# Recognition of a DUF4783 protein by a helical minibinder

The target, a DUF4783 domain-containing protein from Bacteroidales: MKCTLKPENMKSKIMAVTWMFLLLATVAYSQDVVQETSNAFRTGDTAKLVQVMSDKVQIILNGQQQQLAKDAAGKKLSDFFSRNKPASFSVIHQSQKGTSGYMIGQLKTQSGDFRVHCLIASNANKNKITQIRIEKL

The starting binder, of 67 residues: SEEEEEKIDELIEIMKDFLKKEGKEDQVELMEDIAQHPDVREEAVMMFINAYQDNPELRKKIEKVLQ

The site lies mostly on the target's β-strands, where Tyr102, Ile104 and Leu119 offer nonpolar surface among polar and basic residues. The binder's second helix sets Leu30 and Asp33 against the target strand bearing Ser95 and Lys97. Its third helix brings Glu43 to target Arg115, Met47 to Tyr102 and Phe48 to Leu119.

All structures and binding outcomes here are computed predictions, not measurements. Each mutant is built from, and compared with, the incumbent, the best binder so far.

## Leu27, Asp43 and Ile53

Carrying leucine in place of Gln27, aspartate in place of Glu43 and isoleucine in place of Gln53, the binder is predicted to attach far less firmly. The shorter acid trades a salt bridge with target Arg115 for one with Arg133. Hydrogen bonds to target His117 and Gln65 disappear, and binder Met47 loses its packing, apparently outweighing Leu27's closer contact with target Ser100.

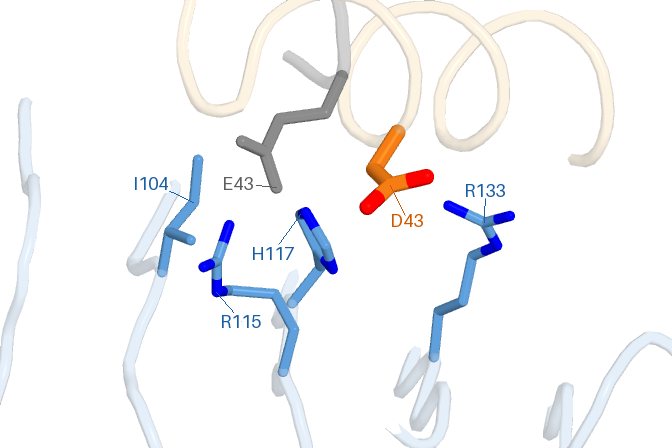
Aspartate (orange) in place of Glu43 (gray), with target Ile104, Arg115, His117 and Arg133 (blue). Dashes in these pictures mark polar contacts in a single prediction; the discussion ignores those that don't recur across predictions.

## Asp43 and Leu47

Modelled with aspartate in place of Glu43 and leucine in place of Met47, the mutant is seemingly a weaker binder. The bridge to target Arg115 survives, but neither new residue reaches Ile104. Asp43 also lies near target Glu135, where like charges may repel.

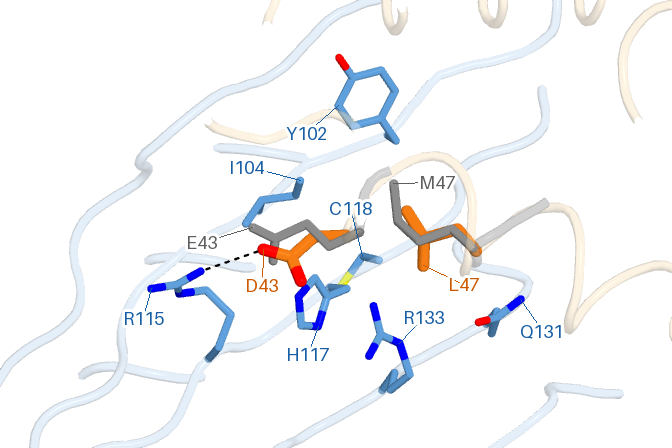
Leucine in place of Met47 and aspartate in place of Glu43, with target Tyr102, Ile104, Arg115 and His117.

## Tyr29, Trp34 and Asn37

Tyrosine in place of Glu29, tryptophan in place of Ile34 and asparagine in place of His37 together strongly disfavor predicted binding. The original residues touch target Lys97, Tyr102 and His93, respectively. The mutant cannot be placed reliably, so its contacts offer no explanation.

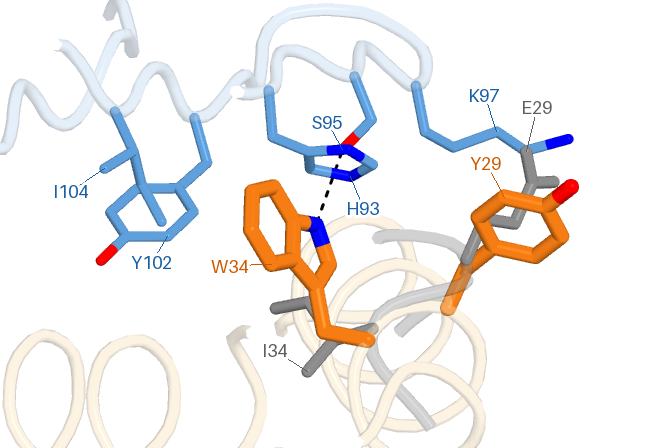
Tryptophan in place of Ile34 and tyrosine in place of Glu29, with target His93, Lys97 and Tyr102.

## Met30 and Asp43

The mutant with methionine in place of Leu30 and aspartate in place of Glu43 is predicted to show much weaker binding than the incumbent. Met30 lacks leucine's contacts with target Ser95 and Gln96. Asp43 still pairs with target Arg115, but gives up Ile104 and the hydrogen bond to His117.

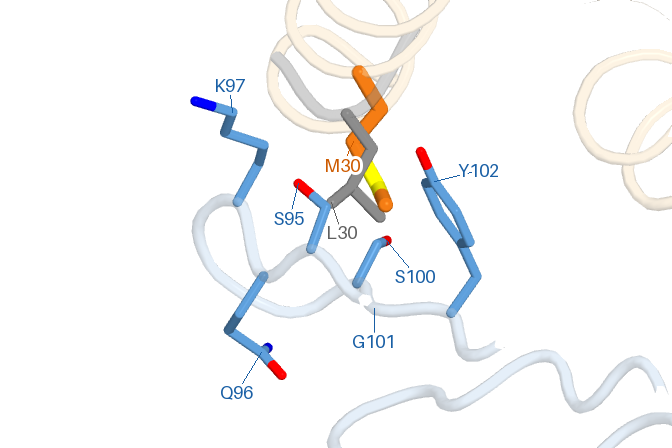
Methionine in place of Leu30, with target Ser95, Gln96, Lys97 and Tyr102.

## Asn27 and Ile48

Asparagine in place of Gln27, with isoleucine in place of Phe48, is expected to weaken binding. Asn27 gains a hydrogen bond to target Ser100, but Ile48 only grazes target Leu119, perhaps because it lacks the ring's reach.

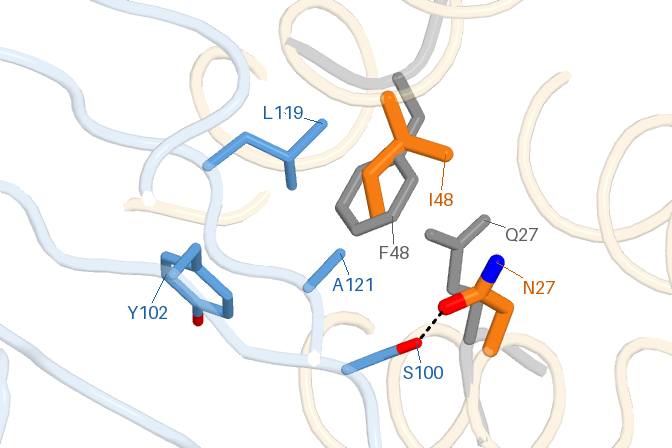
Isoleucine in place of Phe48 and asparagine in place of Gln27, with target Ser100, Tyr102 and Leu119.

## Asn33, Asn48 and Gln51

Carrying asparagine in place of both Asp33 and Phe48, and glutamine in place of Ala51, the binder is predicted to hold far less firmly. No dependable complex emerges. Removing the charge beside target Lys97 and the ring against Leu119 could both contribute.

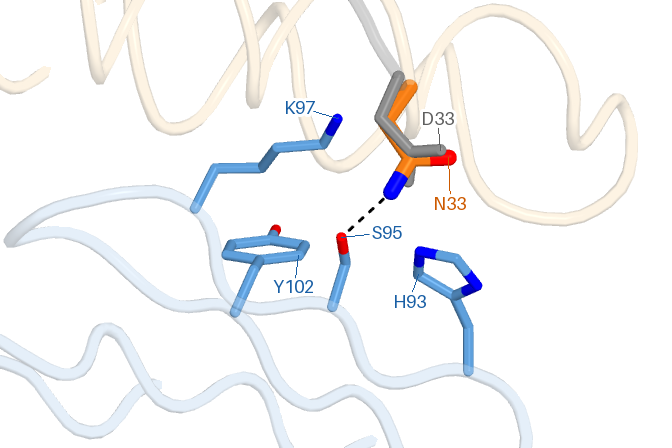
Asparagine in place of Asp33, with target His93, Ser95, Lys97 and Tyr102.

## Asp43 and Tyr48

With aspartate in place of Glu43 and tyrosine in place of Phe48, the modelled mutant appears a much weaker binder. Tyr48 preserves the contact with target Leu119. Asp43 bridges to both target Arg115 and Arg133, yet loses Ile104 and the His117 hydrogen bond while approaching Glu135. An extra salt bridge seems poor compensation.

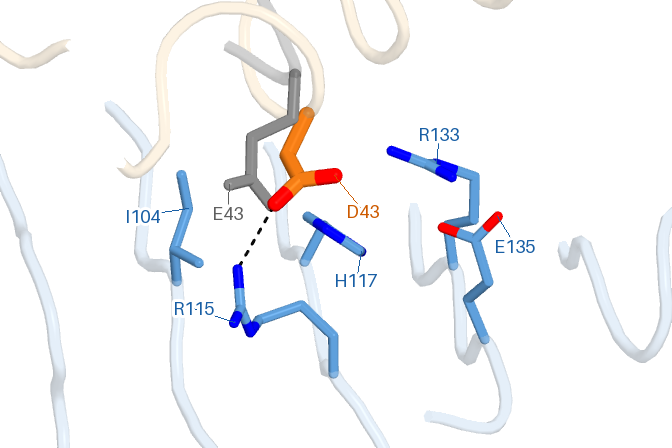
Aspartate in place of Glu43, with target Ile104, Arg115, His117, Arg133 and Glu135.

## Phe30 and Ser47

Phenylalanine in place of Leu30, with serine in place of Met47, strongly disfavors computed binding. Phe30 meets the same target residues as leucine. Ser47 hydrogen-bonds to target His117 and Arg133 but abandons Tyr102 and Ile104, suggesting that nonpolar bulk matters more here than added polar bonds.

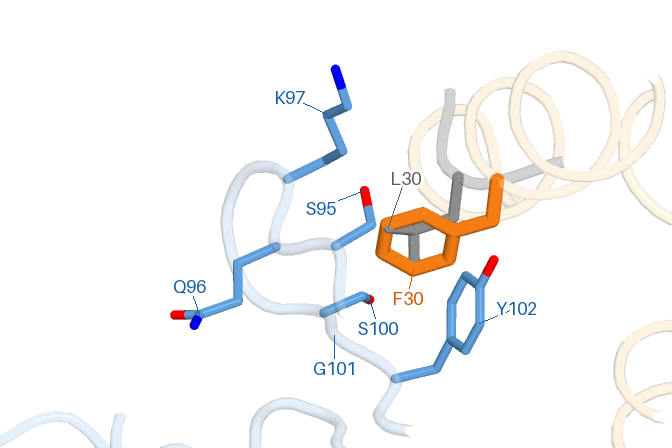
Phenylalanine in place of Leu30, with target Ser95, Lys97 and Tyr102.

## Asp43 and Met53

The mutant with aspartate in place of Glu43 and methionine in place of Gln53 is expected to bind more weakly than the incumbent. Asp43 bonds to target Arg115, Arg133 and His117 but again misses Ile104. Met53 forfeits the hydrogen bond to target Gln65, and binder Phe48 leaves target Leu119.

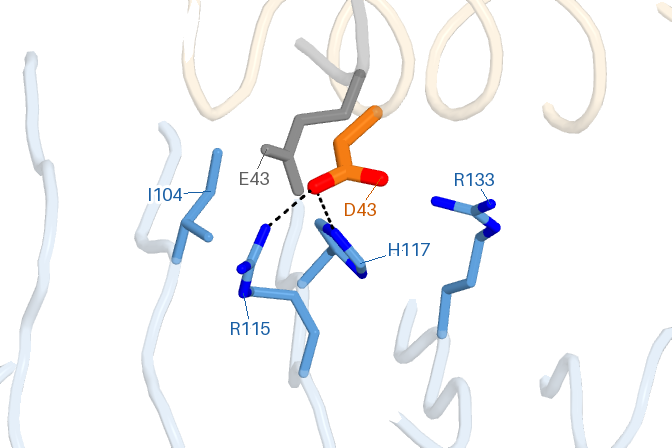
Aspartate in place of Glu43, with target Ile104, Arg115, His117 and Arg133.

## Gly30, Glu33 and Arg43

Glycine in place of Leu30, glutamate in place of Asp33 and arginine in place of Glu43 are expected to weaken binding greatly. The binder's position becomes uncertain. Plausibly, glycine removes a broad contact and loosens the helix, while arginine repels target Arg115.

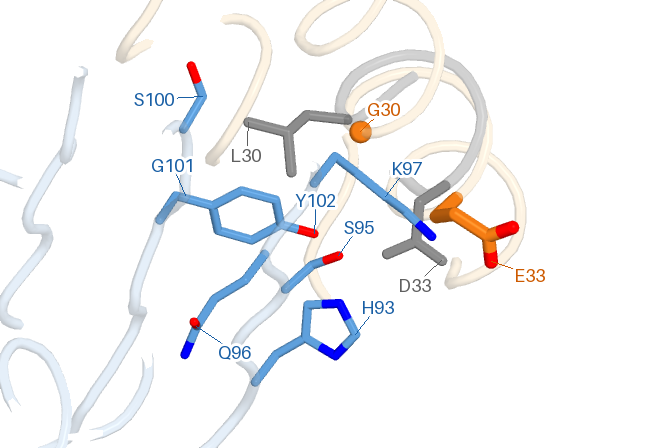
Glycine in place of Leu30 and glutamate in place of Asp33, laid onto the incumbent's pose, with target Ser95, Lys97 and Tyr102.

## Met30 and Tyr48

Carrying methionine in place of Leu30 and tyrosine in place of Phe48, the binder is predicted to attach more firmly. Met30 relinquishes target Ser100 and Gly101, while Tyr48 hydrogen-bonds to Ser100 and still rests against Leu119. Binder Asp33 gains a salt bridge to target Lys97.

Each replacement fared poorly alongside Asp43, which suggests that the aspartate was the liability, although the two may also depend on each other. Both are carried forward in the new incumbent.

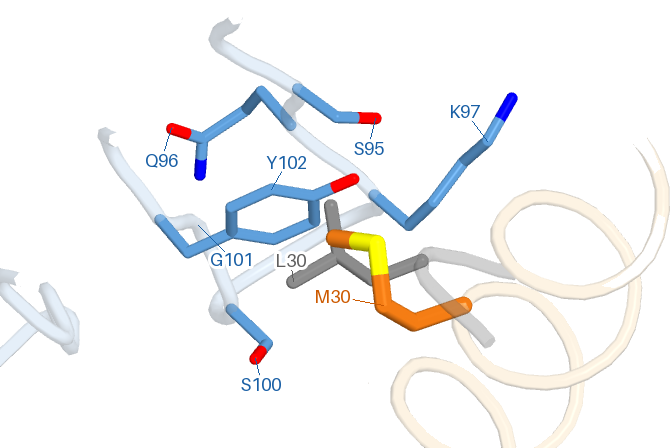
Methionine in place of Leu30, with target Ser95, Gln96, Lys97 and Tyr102.

## Asp43, Phe48 and Glu53

Modelled with aspartate in place of Glu43, phenylalanine in place of Tyr48 and glutamate in place of Gln53, the mutant seems a far weaker binder. Glu53 maintains the contacts with target Gln65. However, the hydrogen bonds from position 48 to target Ser100 and from position 43 to target His117 vanish, and Asp43 loses target Ile104 and sits near Glu135.

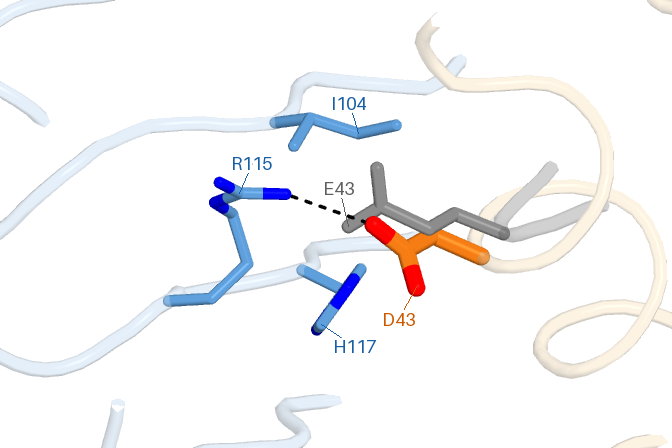
Aspartate in place of Glu43, with target Ile104, Arg115 and His117.

## Leu33 and Met50

Leucine in place of Asp33, with methionine in place of Asn50, disfavors predicted binding. Leucine can supply neither the hydrogen bond to target Ser95 nor the bridge to Lys97. Binder Glu29 takes over that bridge and Met50 reaches target Arg133, apparently without repaying the loss.

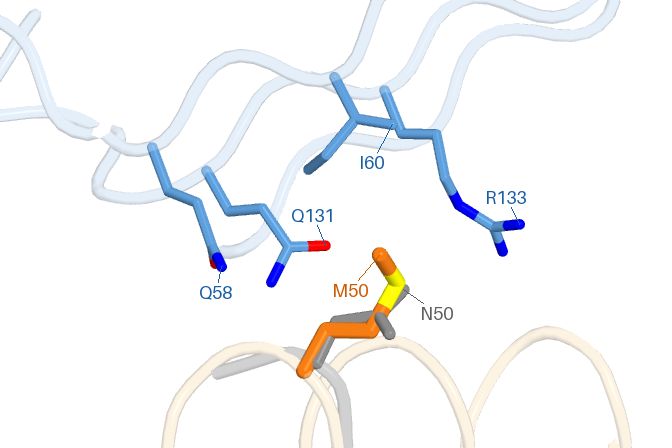
Methionine in place of Asn50, with target Gln58, Ile60, Gln131 and Arg133.

## Asp34 and Asn48

The mutant with aspartate in place of Ile34 and asparagine in place of Tyr48 is predicted to bind much more weakly than the incumbent. It has no trustworthy docked arrangement. The old side chains cover target Tyr102 and Leu119, surfaces that small polar groups probably suit poorly.

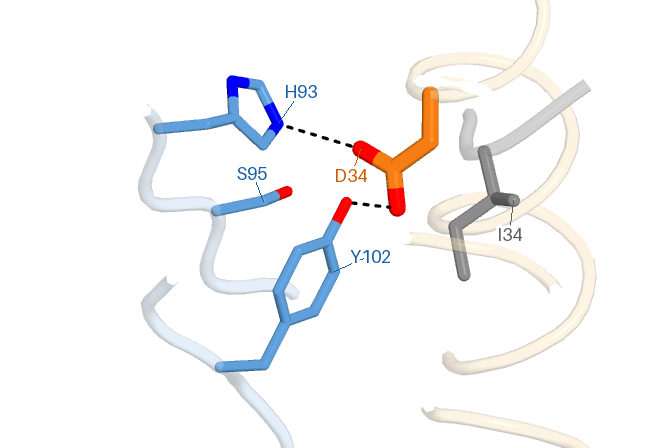
Aspartate in place of Ile34, with target His93, Ser95 and Tyr102.

## Glu26 and Ser51

Glutamate in place of Asp26, with serine in place of Ala51, is expected to leave binding about as it is. The longer acid keeps the hydrogen bonds to target Thr99, and position 51 remains peripheral. Some contacts with target Lys97 and Leu119 lapse without evident cost. The incumbent stays.

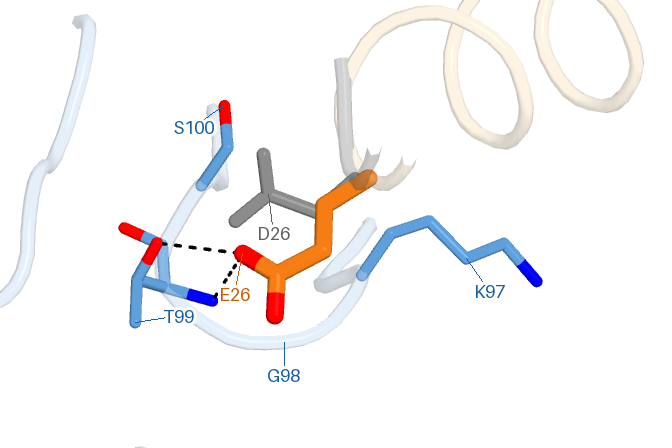
Glutamate in place of Asp26, with target Lys97, Gly98, Thr99 and Ser100.

## Lys40 and Leu47

Carrying lysine in place of Val40 and leucine in place of Met47, the binder is predicted to attach far less firmly. Its placement is too uncertain to assign contacts. Val40 nestles against target His93 and Ile104, where a long, charged side chain may be hard to accommodate.

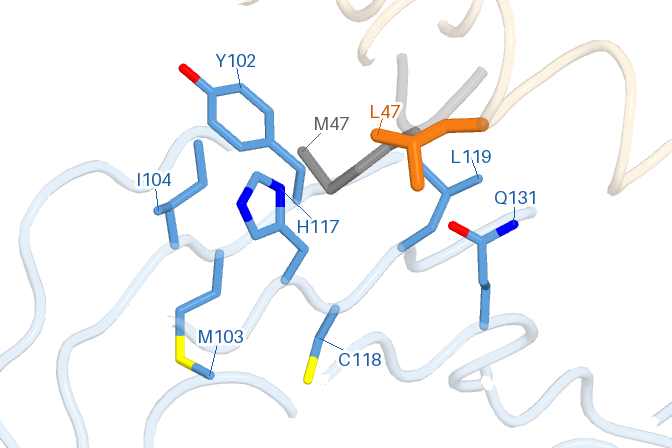
Leucine in place of Met47, with target Tyr102, Ile104, His117 and Leu119.

## Tyr19, His27 and Leu47

Modelled with tyrosine in place of Leu19, histidine in place of Gln27 and leucine in place of Met47, the mutant is seemingly a stronger binder. His27 settles against target Ser100, and Leu47 exchanges target Ile104 for packing against Cys118 and Gln131. Binder Asn50 gains a hydrogen bond to target Gln131, although binder Asp33 loses its salt bridge. Tyr19, like the leucine before it, makes no lasting target contact. No replacement can be credited alone, and all three are carried forward.

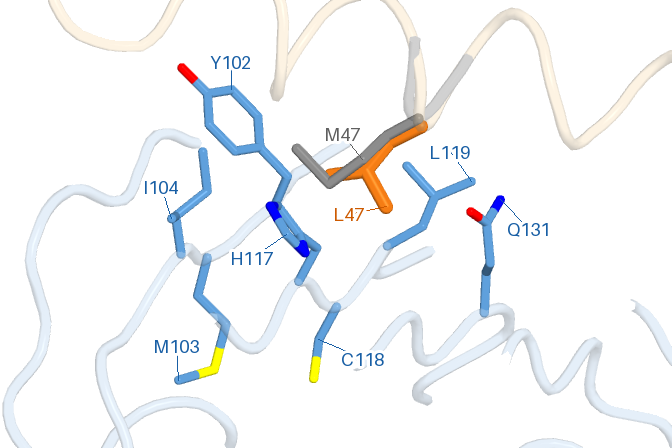
Leucine in place of Met47, with target Tyr102, His117, Cys118, Leu119 and Gln131.

## The resulting binder

The best design overall: SEEEEEKIDELIEIMKDFYKKEGKEDHVEMMEDIAQHPDVREEAVMLYINAYQDNPELRKKIEKVLQ

It differs from the start by Tyr19, His27, Met30, Leu47 and Tyr48, and is predicted to bind far better, with a confidently modelled interface.

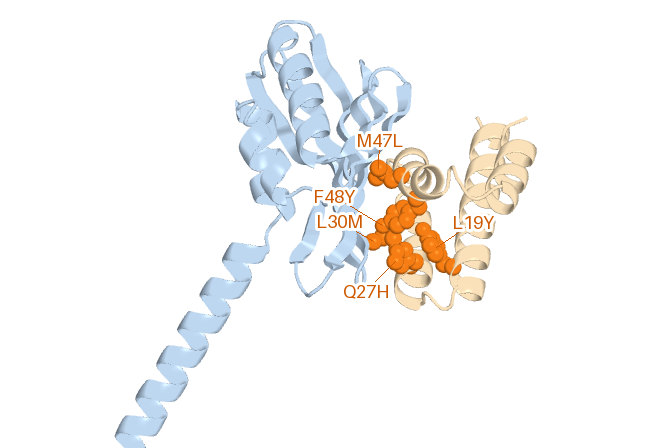
The final complex, with the target pale blue, the binder pale orange and side chains that differ from the start as orange spheres.

## What the target asks of a binder

Because replacements come in groups, preferences at single positions are inferences. The predictions favor nonpolar cover for target Tyr102, Ile104 and Leu119, supplied by binder Met30, Ile34, Val40 and leucine or methionine at 47. Leu47 appears in both gains and losses, so its context matters. At 48 they favor an aromatic ring, with tyrosine also able to bond to target Ser100.

Around this core, they favor an acid at binder position 26 for target Thr99, Asp33 for target Ser95 and Lys97, and Asn50 for target Gln58 and Gln131. Most consistently they favor Glu43, long enough to lie across target Ile104 while bonding to Arg115 and His117.

The predictions argue against shortening that glutamate or reversing its charge, against glycine at binder position 30, against charges at 34 or 40, and against small polar side chains at 47 or 48.